The target is a lipoate--protein ligase from a Thorarchaeota archaeon, possibly a single domain of the enzyme. The site lies mainly on its β-strands and neighbouring loops, where lysines and serines mix with hydrophobic side chains. The binder is a nanobody, with residues numbered sequentially along each chain rather than by an antibody scheme. Nothing here is measured: structures and effects on binding are all model predictions.

Target sequence: MRHNAVEFPEVGIVHKSSYKVPGGKLIKVSLEVEDRQISRILITGDFFIHPESTLPEIEENLIGCTLDKDEITEVIQSSLDARNAYPVGFTASDMAHAILKAFD

Starting nanobody: QVQLQESGGGLEQPGGSLRLSCATSGVTSDIWESGWYRQAPGKQRELVATFFEDGVKNYADFVEGRFTISRDNAKNTVYLQMNGLRPEDTAVYYCHAELFGEGSLRGEHYWGQGTQVTVSS

Computed backbone of the complex, before any changes:
């Protein structure tokens, strides 16, 4: 534990993407990565998820994921399944693609 | 500080064309997203078209290929070419921009004052 030091907020590079799902909706992603793992993420767009609380849960569950398409897709799908969620305009794979597109 | 100024609105006949312009000034960081929204009387503001820094474009379904968004980076200006105008396109059109501060996951959103587009019935 640090003593007598002023702690500054860690400011990292924010990676961003936009992805228009073919036949679907726009997904916007902004995220940070630390030690090859997602450390912060925000997902927005003109898609819908019912119930709406599923999206913050997806964001939370993605913290700690590596930048692996299958791992990210599985976390998103599991979060949707846990809520019996109804996504409109995208699949879990589409959202994972949008996330990884931030690194192209 | 950041200011968006629309121009190019006006009165048109069905089937006609208009070109909207949005000049952006006071920008100190890159513009991530630029676009156009519209609001008709008694309706909610709705997306028309957006243009992203990476070249991605997104159009509302009602555009049906009639409108084209473009950007002139040298002039910090975004355009909306509106062809095949219909009476239901009558609305105030607002320019919008999203900019990200350093290290921010959330963008800051800026809006113009709006320009009226009227298509006679």
């Amino acid at each position: 534990m640090r003593h007598n030091a002023v702690e500054f907020p860690e400011v990292g590079i924010v990676h961003k993407s936009s992805y228009k799902v073919p036949g679907g909706k726009l997904i916007k992603v902004s995220l940070e990565v630390e030690d090859r793992q997602i450390s912060r993420i925000l997902i927005t767009g003109d898609f819908f998820i019912h119930p709406e609380s599923t999206l913050p849960e997806i964001e939370e569950n993605l913290i700690g994921c590596t930048l692996d398409k299958d791992e990210i897709t599985e976390v998103i799908q599991s979060s949707l399944d846990a809520r019996n969620a109804y996504p409109v305009g995208f699949t879990a794979s589409d959202m994972a693609h949008a996330i990884l597109k931030a690194f192209d | 500080q950041v200011q968006l100024q629309e121009s190019g609105g006006g009165l048109e006949q069905p089937g006609g064309s208009l070109r909207l312009s949005c000049a952006t000034s006071g920008v100190t960081s890159d513009i991530w997203e630029s676009g156009w929204y519209r609001q008709a009387p008694g309706k909610q503001r709705e997306l028309v078209a957006t243009f992203f820094e990476d070249g991605v474009k997104n159009y509302a379904d009602f555009v049906e290929g009639r409108f084209t968004i473009s950007r002139d980076n040298a002039k910090n200006t975004v355009y909306l070419q509106m062809n095949g105008l219909r009476p239901e396109d009558t609305a105030v059109y607002y320019c919008h921009a999203e900019l990200f501060g350093e290290g921010s996951l959330r963008g800051e959103h800026y809006w113009g004052q709006g320009t009226q587009v009227t298509v006679s019935s």

At the outset, the binder's CDR1 places Trp32 against target Lys16 and Ser17, while Glu33 forms a salt bridge with target Lys28. In CDR2, Phe52 rests on target Ser18, Leu26 and Lys28, Asp54 pairs with target Lys101, and Asn58 hydrogen-bonds to target Lys20 and Asp46. In CDR3, Glu98 also pairs with Lys28, Phe100 lies against Lys16, and Arg106 meets target Leu42. Binder Leu105 sits among target Val14, Ser30, Leu31, Arg40 and Ile41. All mutations are in the binder, and each variant is compared with its parent sequence, the best design up to that point.

Were the binder to take on Trp32→Asp, Phe52→Arg and Phe100→Ile, the predicted result would be a large loss of binding. Asp32 trades packing for a salt bridge with target Lys16, which Ile100 still touches, and Arg52 keeps only target Ser18. The binder shifts, losing its links to target Lys101, Lys20 and Asp46. A positive arginine may be unwelcome beside Lys28, though its effect is not isolated.

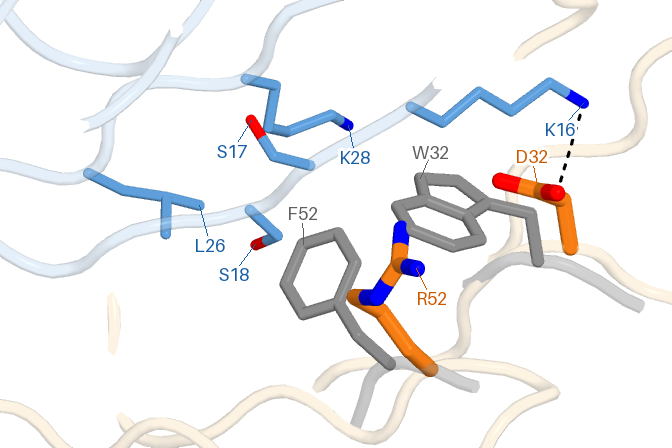
Phe52→Arg and Trp32→Asp near target Lys16, Ser18 and Lys28, with old side chains gray, new ones orange and target residues blue. In every panel, a dashed line is a polar contact in that particular model; some don't hold up in repeat predictions, and the text doesn't count them.

For this binder, combining Asn58→Asp, Leu105→Ile and Arg106→Asn is predicted to hinder binding severely. No reliable pose emerges, so the new contacts are unknown. Asp58 cannot donate a side-chain hydrogen bond as asparagine can, and it might repel target Asp46.

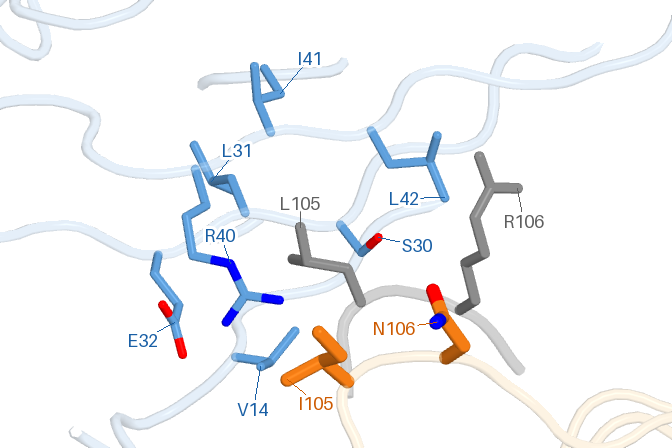
Leu105→Ile and Arg106→Asn, overlaid on the parent's pose near target Ser30, Arg40 and Leu42.

Carrying Phe52→Arg, Gly103→Val and Leu105→Asn, the binder is expected to bind far worse than the parent sequence. The model cannot place it with confidence. Gly103 only grazed the target, but Leu105 was well surrounded, and a polar amide plausibly suits the patch around target Leu31 and Ile41 poorly.

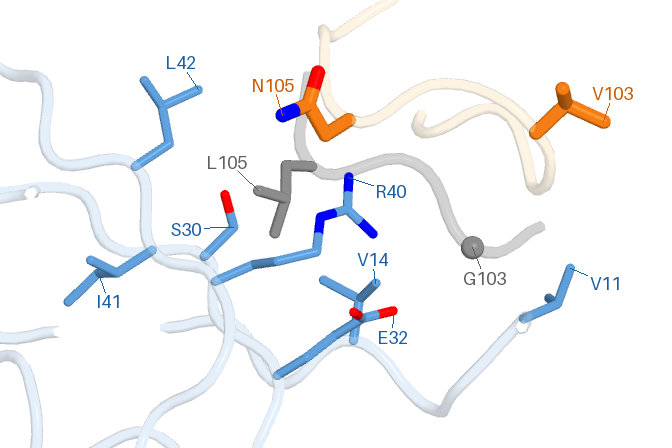
Leu105→Asn and Gly103→Val, overlaid on the parent's pose near target Val14, Ser30 and Ile41.

The predicted effect of Glu102→Leu on affinity is beneficial. Binder Glu102 brushed target Val11, and leucine extends that light contact to Gly12 and Ile13. Elsewhere, binder Asp61 and Glu98 gain salt bridges to target Lys25 and Lys16, and Trp32 reaches Lys28, while Arg106 leaves Leu42. A nonpolar side chain may suit this hydrophobic edge, although it touches very little. This variant becomes the parent sequence.

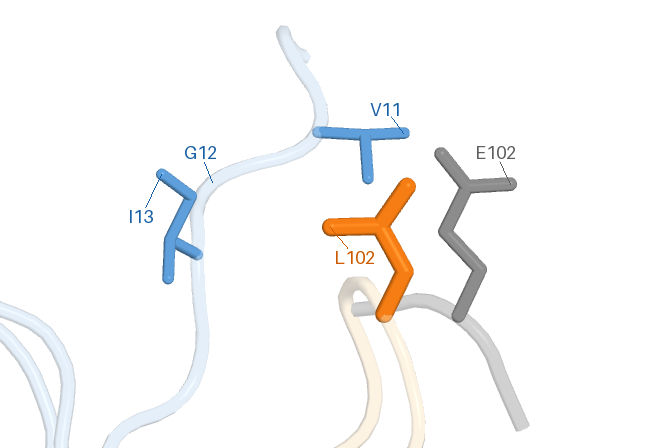
Glu102→Leu beside target Val11, Gly12 and Ile13.

In silico, the affinity of the Phe52→Trp, Ser104→Gly and Leu105→Phe variant declines sharply relative to the parent sequence. Its pose is too uncertain to interpret. Larger rings at binder positions 52 and 105 could crowd the target's strands, and glycine could loosen CDR3.

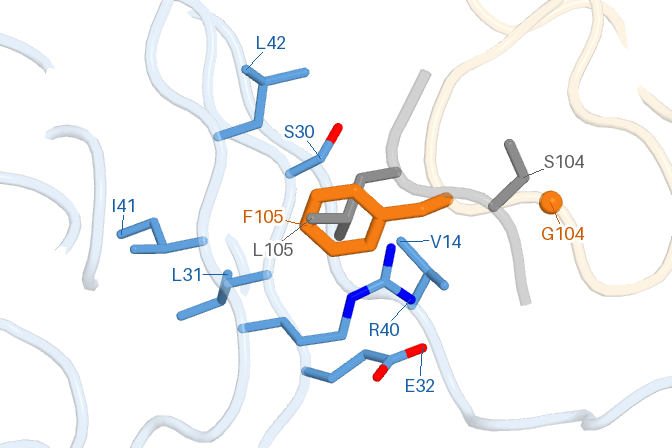
Leu105→Phe and Ser104→Gly near target Val14, Ser30 and Arg40.

Were the binder to take on Leu105→Ile alone, the model would expect essentially no change in binding. Isoleucine keeps the packing against target Ser30, Leu31, Arg40 and Ile41, but gives up Val14, Leu42 and the backbone hydrogen bonds to Lys16 and Ser30. Matching leucine's size and hydrophobicity seems sufficient. The parent sequence keeps Leu105.

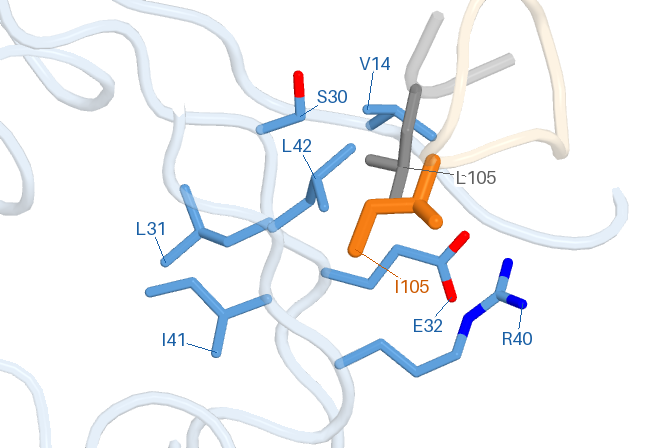
Leu105→Ile among target Ser30, Leu31, Arg40 and Ile41.

For this binder, Phe52→Leu with Glu98→Ser and Gly101→Thr greatly hinders predicted binding. There is no trustworthy pose. Serine cannot make the salt bridges that binder Glu98 formed with target Lys16 and Lys28, a plausible cost, though either of the other mutations could contribute.

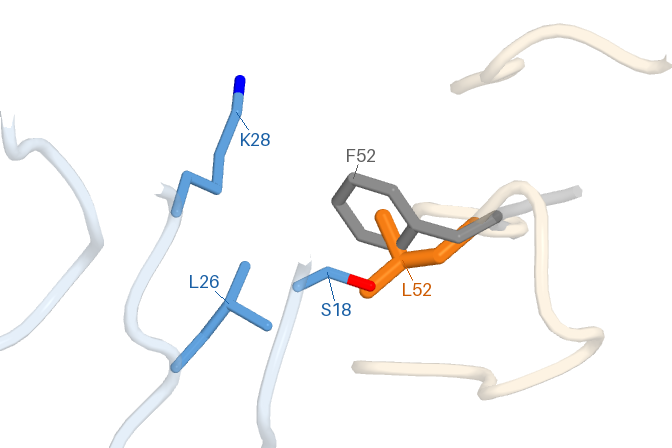
Phe52→Leu, overlaid on the parent's pose near target Ser18, Leu26 and Lys28.

Carrying Trp32→Tyr, Asp54→Thr and Phe100→Gln, the binder is predicted to bind much like the parent sequence. Tyr32 retains target Lys16, while Thr54 and Gln100 make no lasting contact. The pose shifts: binder Phe52 moves from Leu26 and Lys28 to Lys16 and Ser17, and Glu33 gains a hydrogen bond to target Ser18. The lost Asp54 salt bridge to target Lys101 thus appears dispensable. These mutations are not kept.

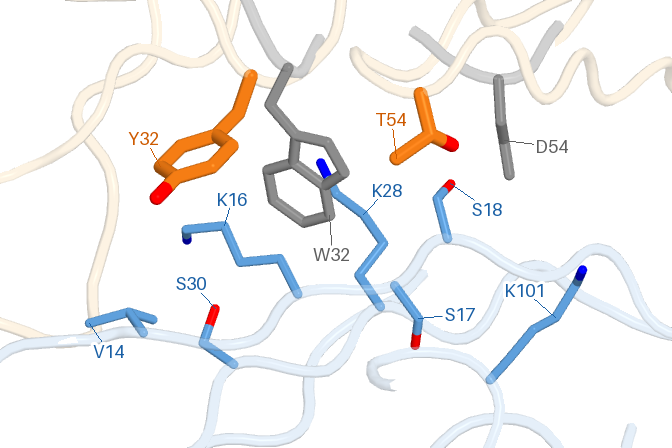
Trp32→Tyr and Asp54→Thr with target Lys16, Ser17, Lys28 and Lys101.

The expected effect of Phe52→Ser, Leu102→Trp and Leu105→Asp on affinity is strongly detrimental. The model settles on no convincing arrangement. Aspartate would put a charge where leucine packed against target Val14, Leu31 and Ile41, near the acidic Glu32, which makes it a reasonable suspect.

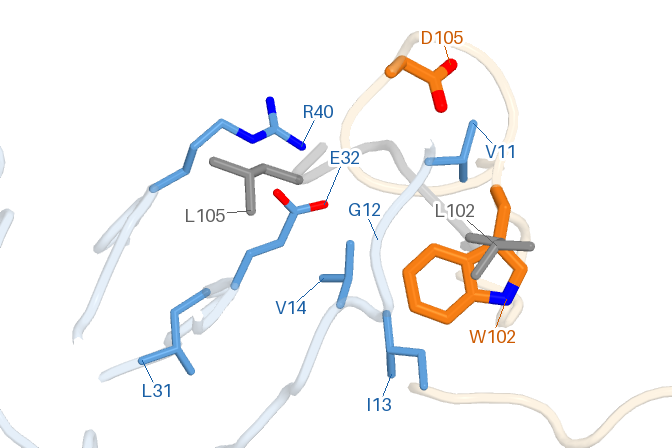
Leu105→Asp and Leu102→Trp, overlaid on the parent's pose near target Val11, Leu31 and Glu32.

In silico, the affinity of the Phe52→Met, Gly103→Tyr and Leu105→Val variant falls far below that of the parent sequence. Met52 retains only target Ser18. Tyr103 skims the surface and loses the backbone hydrogen bond that glycine made with target Gly12. The shorter Val105 stays on target Ser30 but loses Val14 and Ile41, and binder Asn58 loses its hydrogen bonds to Lys20 and Asp46. CDR3 may be less well seated, but no single cause can be assigned.

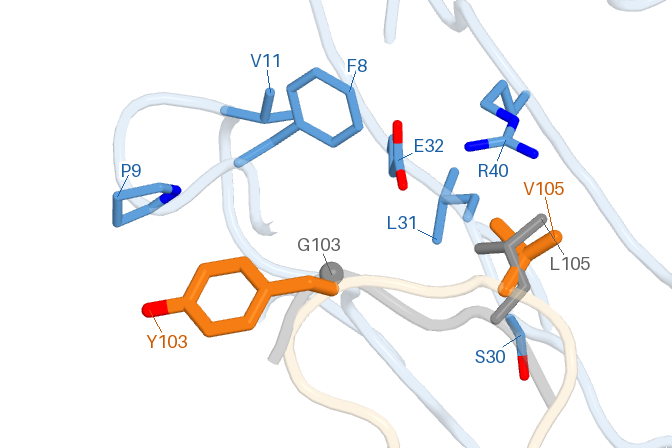
Leu105→Val and Gly103→Tyr near target Val11, Ser30, Glu32 and Arg40.

Were the binder to take on Phe52→Tyr, Phe100→Tyr and Gly107→Lys, a large loss of binding would be expected. No dependable pose is available to explain it. The tyrosines add hydroxyls to rings that lay against the target, and Lys107 brings positive charge to a position close to target Lys16.

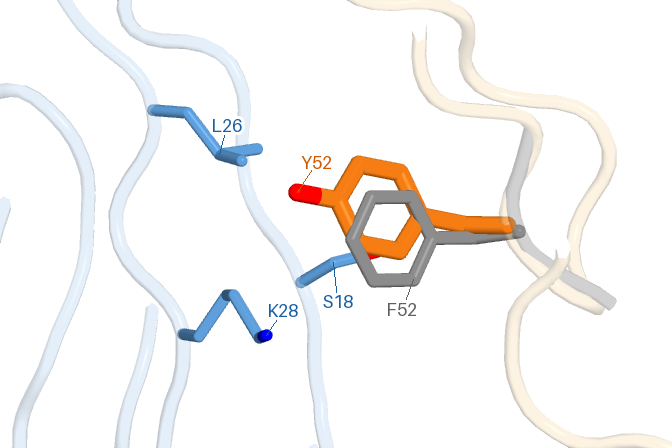
Phe52→Tyr, overlaid on the parent's pose near target Ser18, Leu26 and Lys28.

For this binder, the set Trp32→His, Asn58→Tyr and Leu105→Trp is predicted to hinder binding heavily. The placement is again uncertain. Histidine offers less surface to target Lys16 and Ser17, tyrosine removes the amide that bonded to Lys20 and Asp46, and tryptophan may be too bulky for leucine's place.

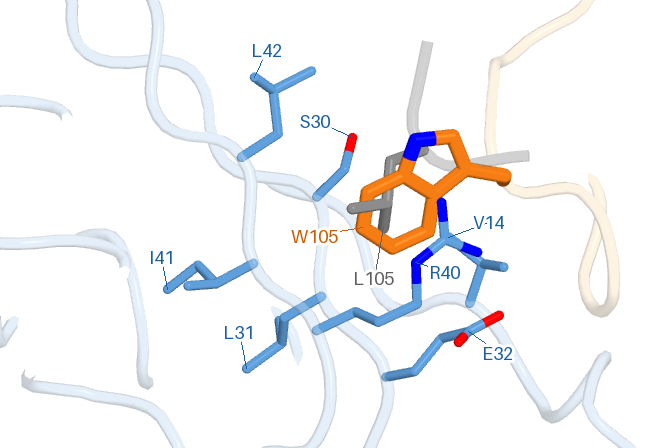
Leu105→Trp near target Val14, Ser30, Leu31 and Arg40.

Carrying Ser34→Thr, Phe52→Thr and Leu105→Ile, the binder is predicted to bind better than the parent sequence. Thr34 makes no lasting contact, and Thr52 only grazes target Ser18. Ile105 keeps the backbone hydrogen bond to target Ser30 and packs against Leu31, Arg40, Ile41 and Leu42. Binder Glu33 and Asn58 now hydrogen-bond to Ser18, and framework Leu47 covers target Leu26, while the Lys101 salt bridge and Asn58's bond to Lys20 disappear. Since Leu105→Ile alone was neutral, the gain probably involves one or both threonines, and the ring at position 52 is evidently not required. This is the new parent sequence.

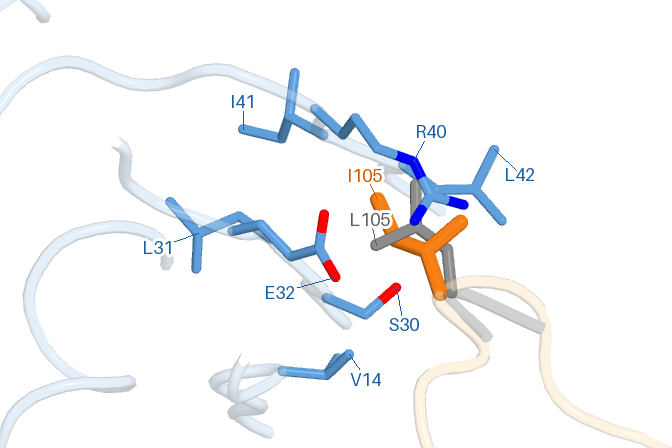
Leu105→Ile against target Ser30, Leu31, Arg40, Ile41 and Leu42.

Gly101→Asp, Leu102→Glu and His109→Asn together have no appreciable predicted effect on affinity. None of the new side chains holds a steady contact, so Leu102's packing on target Val11 is lost. Binder Thr52 and Asp54 take over hydrogen bonding to target Ser18 from Glu33 and Asn58, which may compensate. The parent sequence stays as it is.

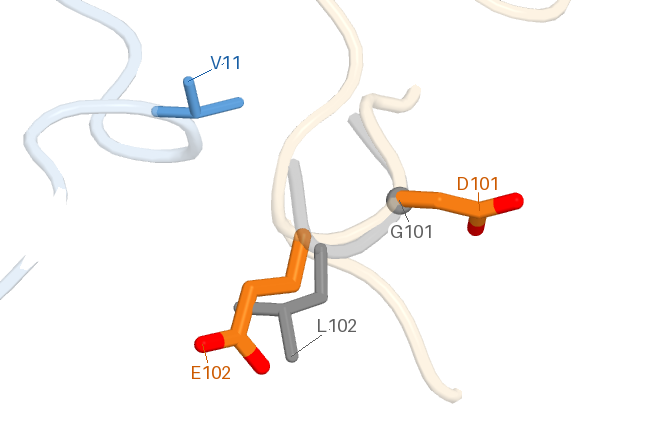
Leu102→Glu and Gly101→Asp near target Val11.

In silico, the affinity of the Ser29→Phe, Gly101→Asp and His109→Asn variant improves over the parent sequence. Phe29 and Asp101 have no stable target contact, and Asn109 brushes target Lys28 as histidine did, so the contacts do not explain the gain. Comparison with the previous variant points to adding Phe29, retaining Leu102, or both. All three mutations are carried forward.

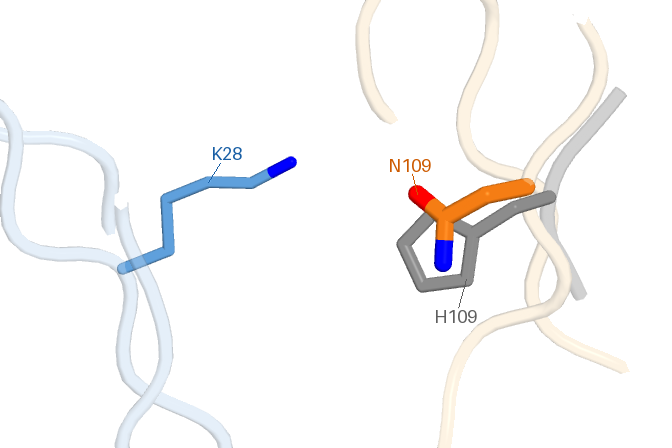
His109→Asn beside target Lys28.

Were the binder to take on Glu98→Asp, Ser104→Gly and Ile105→Trp, predicted binding would drop steeply. Asp98 preserves the salt bridge to target Lys28, Gly104 adds a backbone hydrogen bond to Lys16, and Trp105 spreads onto Val14 and Glu32. The only contact lost elsewhere is binder Phe100 on target Ser30. The contacts scarcely account for the drop, though strain from the large ring or a more flexible loop might. The parent sequence is retained.

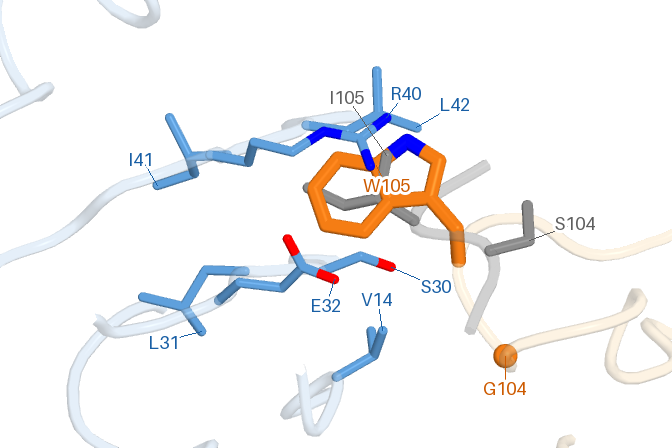
Ile105→Trp and Ser104→Gly near target Val14, Ser30, Glu32 and Arg40.

The best design overall carries Ser29→Phe, Ser34→Thr, Phe52→Thr, Gly101→Asp, Glu102→Leu, Leu105→Ile and His109→Asn. It is predicted to bind far better than the starting nanobody, with a confidently modelled interface.

Final sequence: QVQLQESGGGLEQPGGSLRLSCATSGVTFDIWETGWYRQAPGKQRELVATFTEDGVKNYADFVEGRFTISRDNAKNTVYLQMNGLRPEDTAVYYCHAELFDLGSIRGENYWGQGTQVTVSS

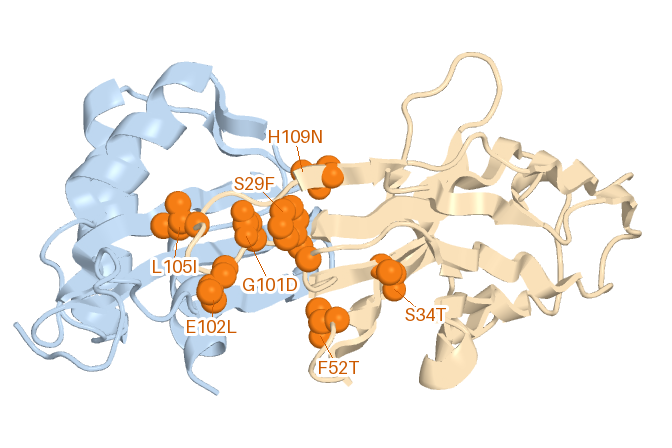
The final complex, with the target pale blue, the binder pale orange and the side chains that differ from the start as orange spheres.

For this target, the predictions favor leucine or isoleucine at binder position 105, packed against target Ser30, Leu31, Arg40, Ile41 and Leu42, with a backbone hydrogen bond to Ser30. They favor acidic side chains facing the target's lysines: Glu33 and Glu98 at Lys28, and framework Asp61 at Lys20. Binder Asn58 supplies an amide for hydrogen bonding around target Ser18 and Lys20, and Leu47 gives hydrophobic cover to target Leu26. Binder Trp32 and Phe100 lie along target Lys16, though both can be replaced in at least one combination. Threonine serves at position 52, leucine at 102 is favored over glutamate in at least one background, and the salt bridge to target Lys101 appears optional.

The predictions argue against aromatic, polar or smaller residues at binder position 105, removal of the acid at 98, replacement of Asn58, and new positive charge near target Lys16 or Lys28. Each of these was tried only alongside other mutations, so the warnings remain inferences.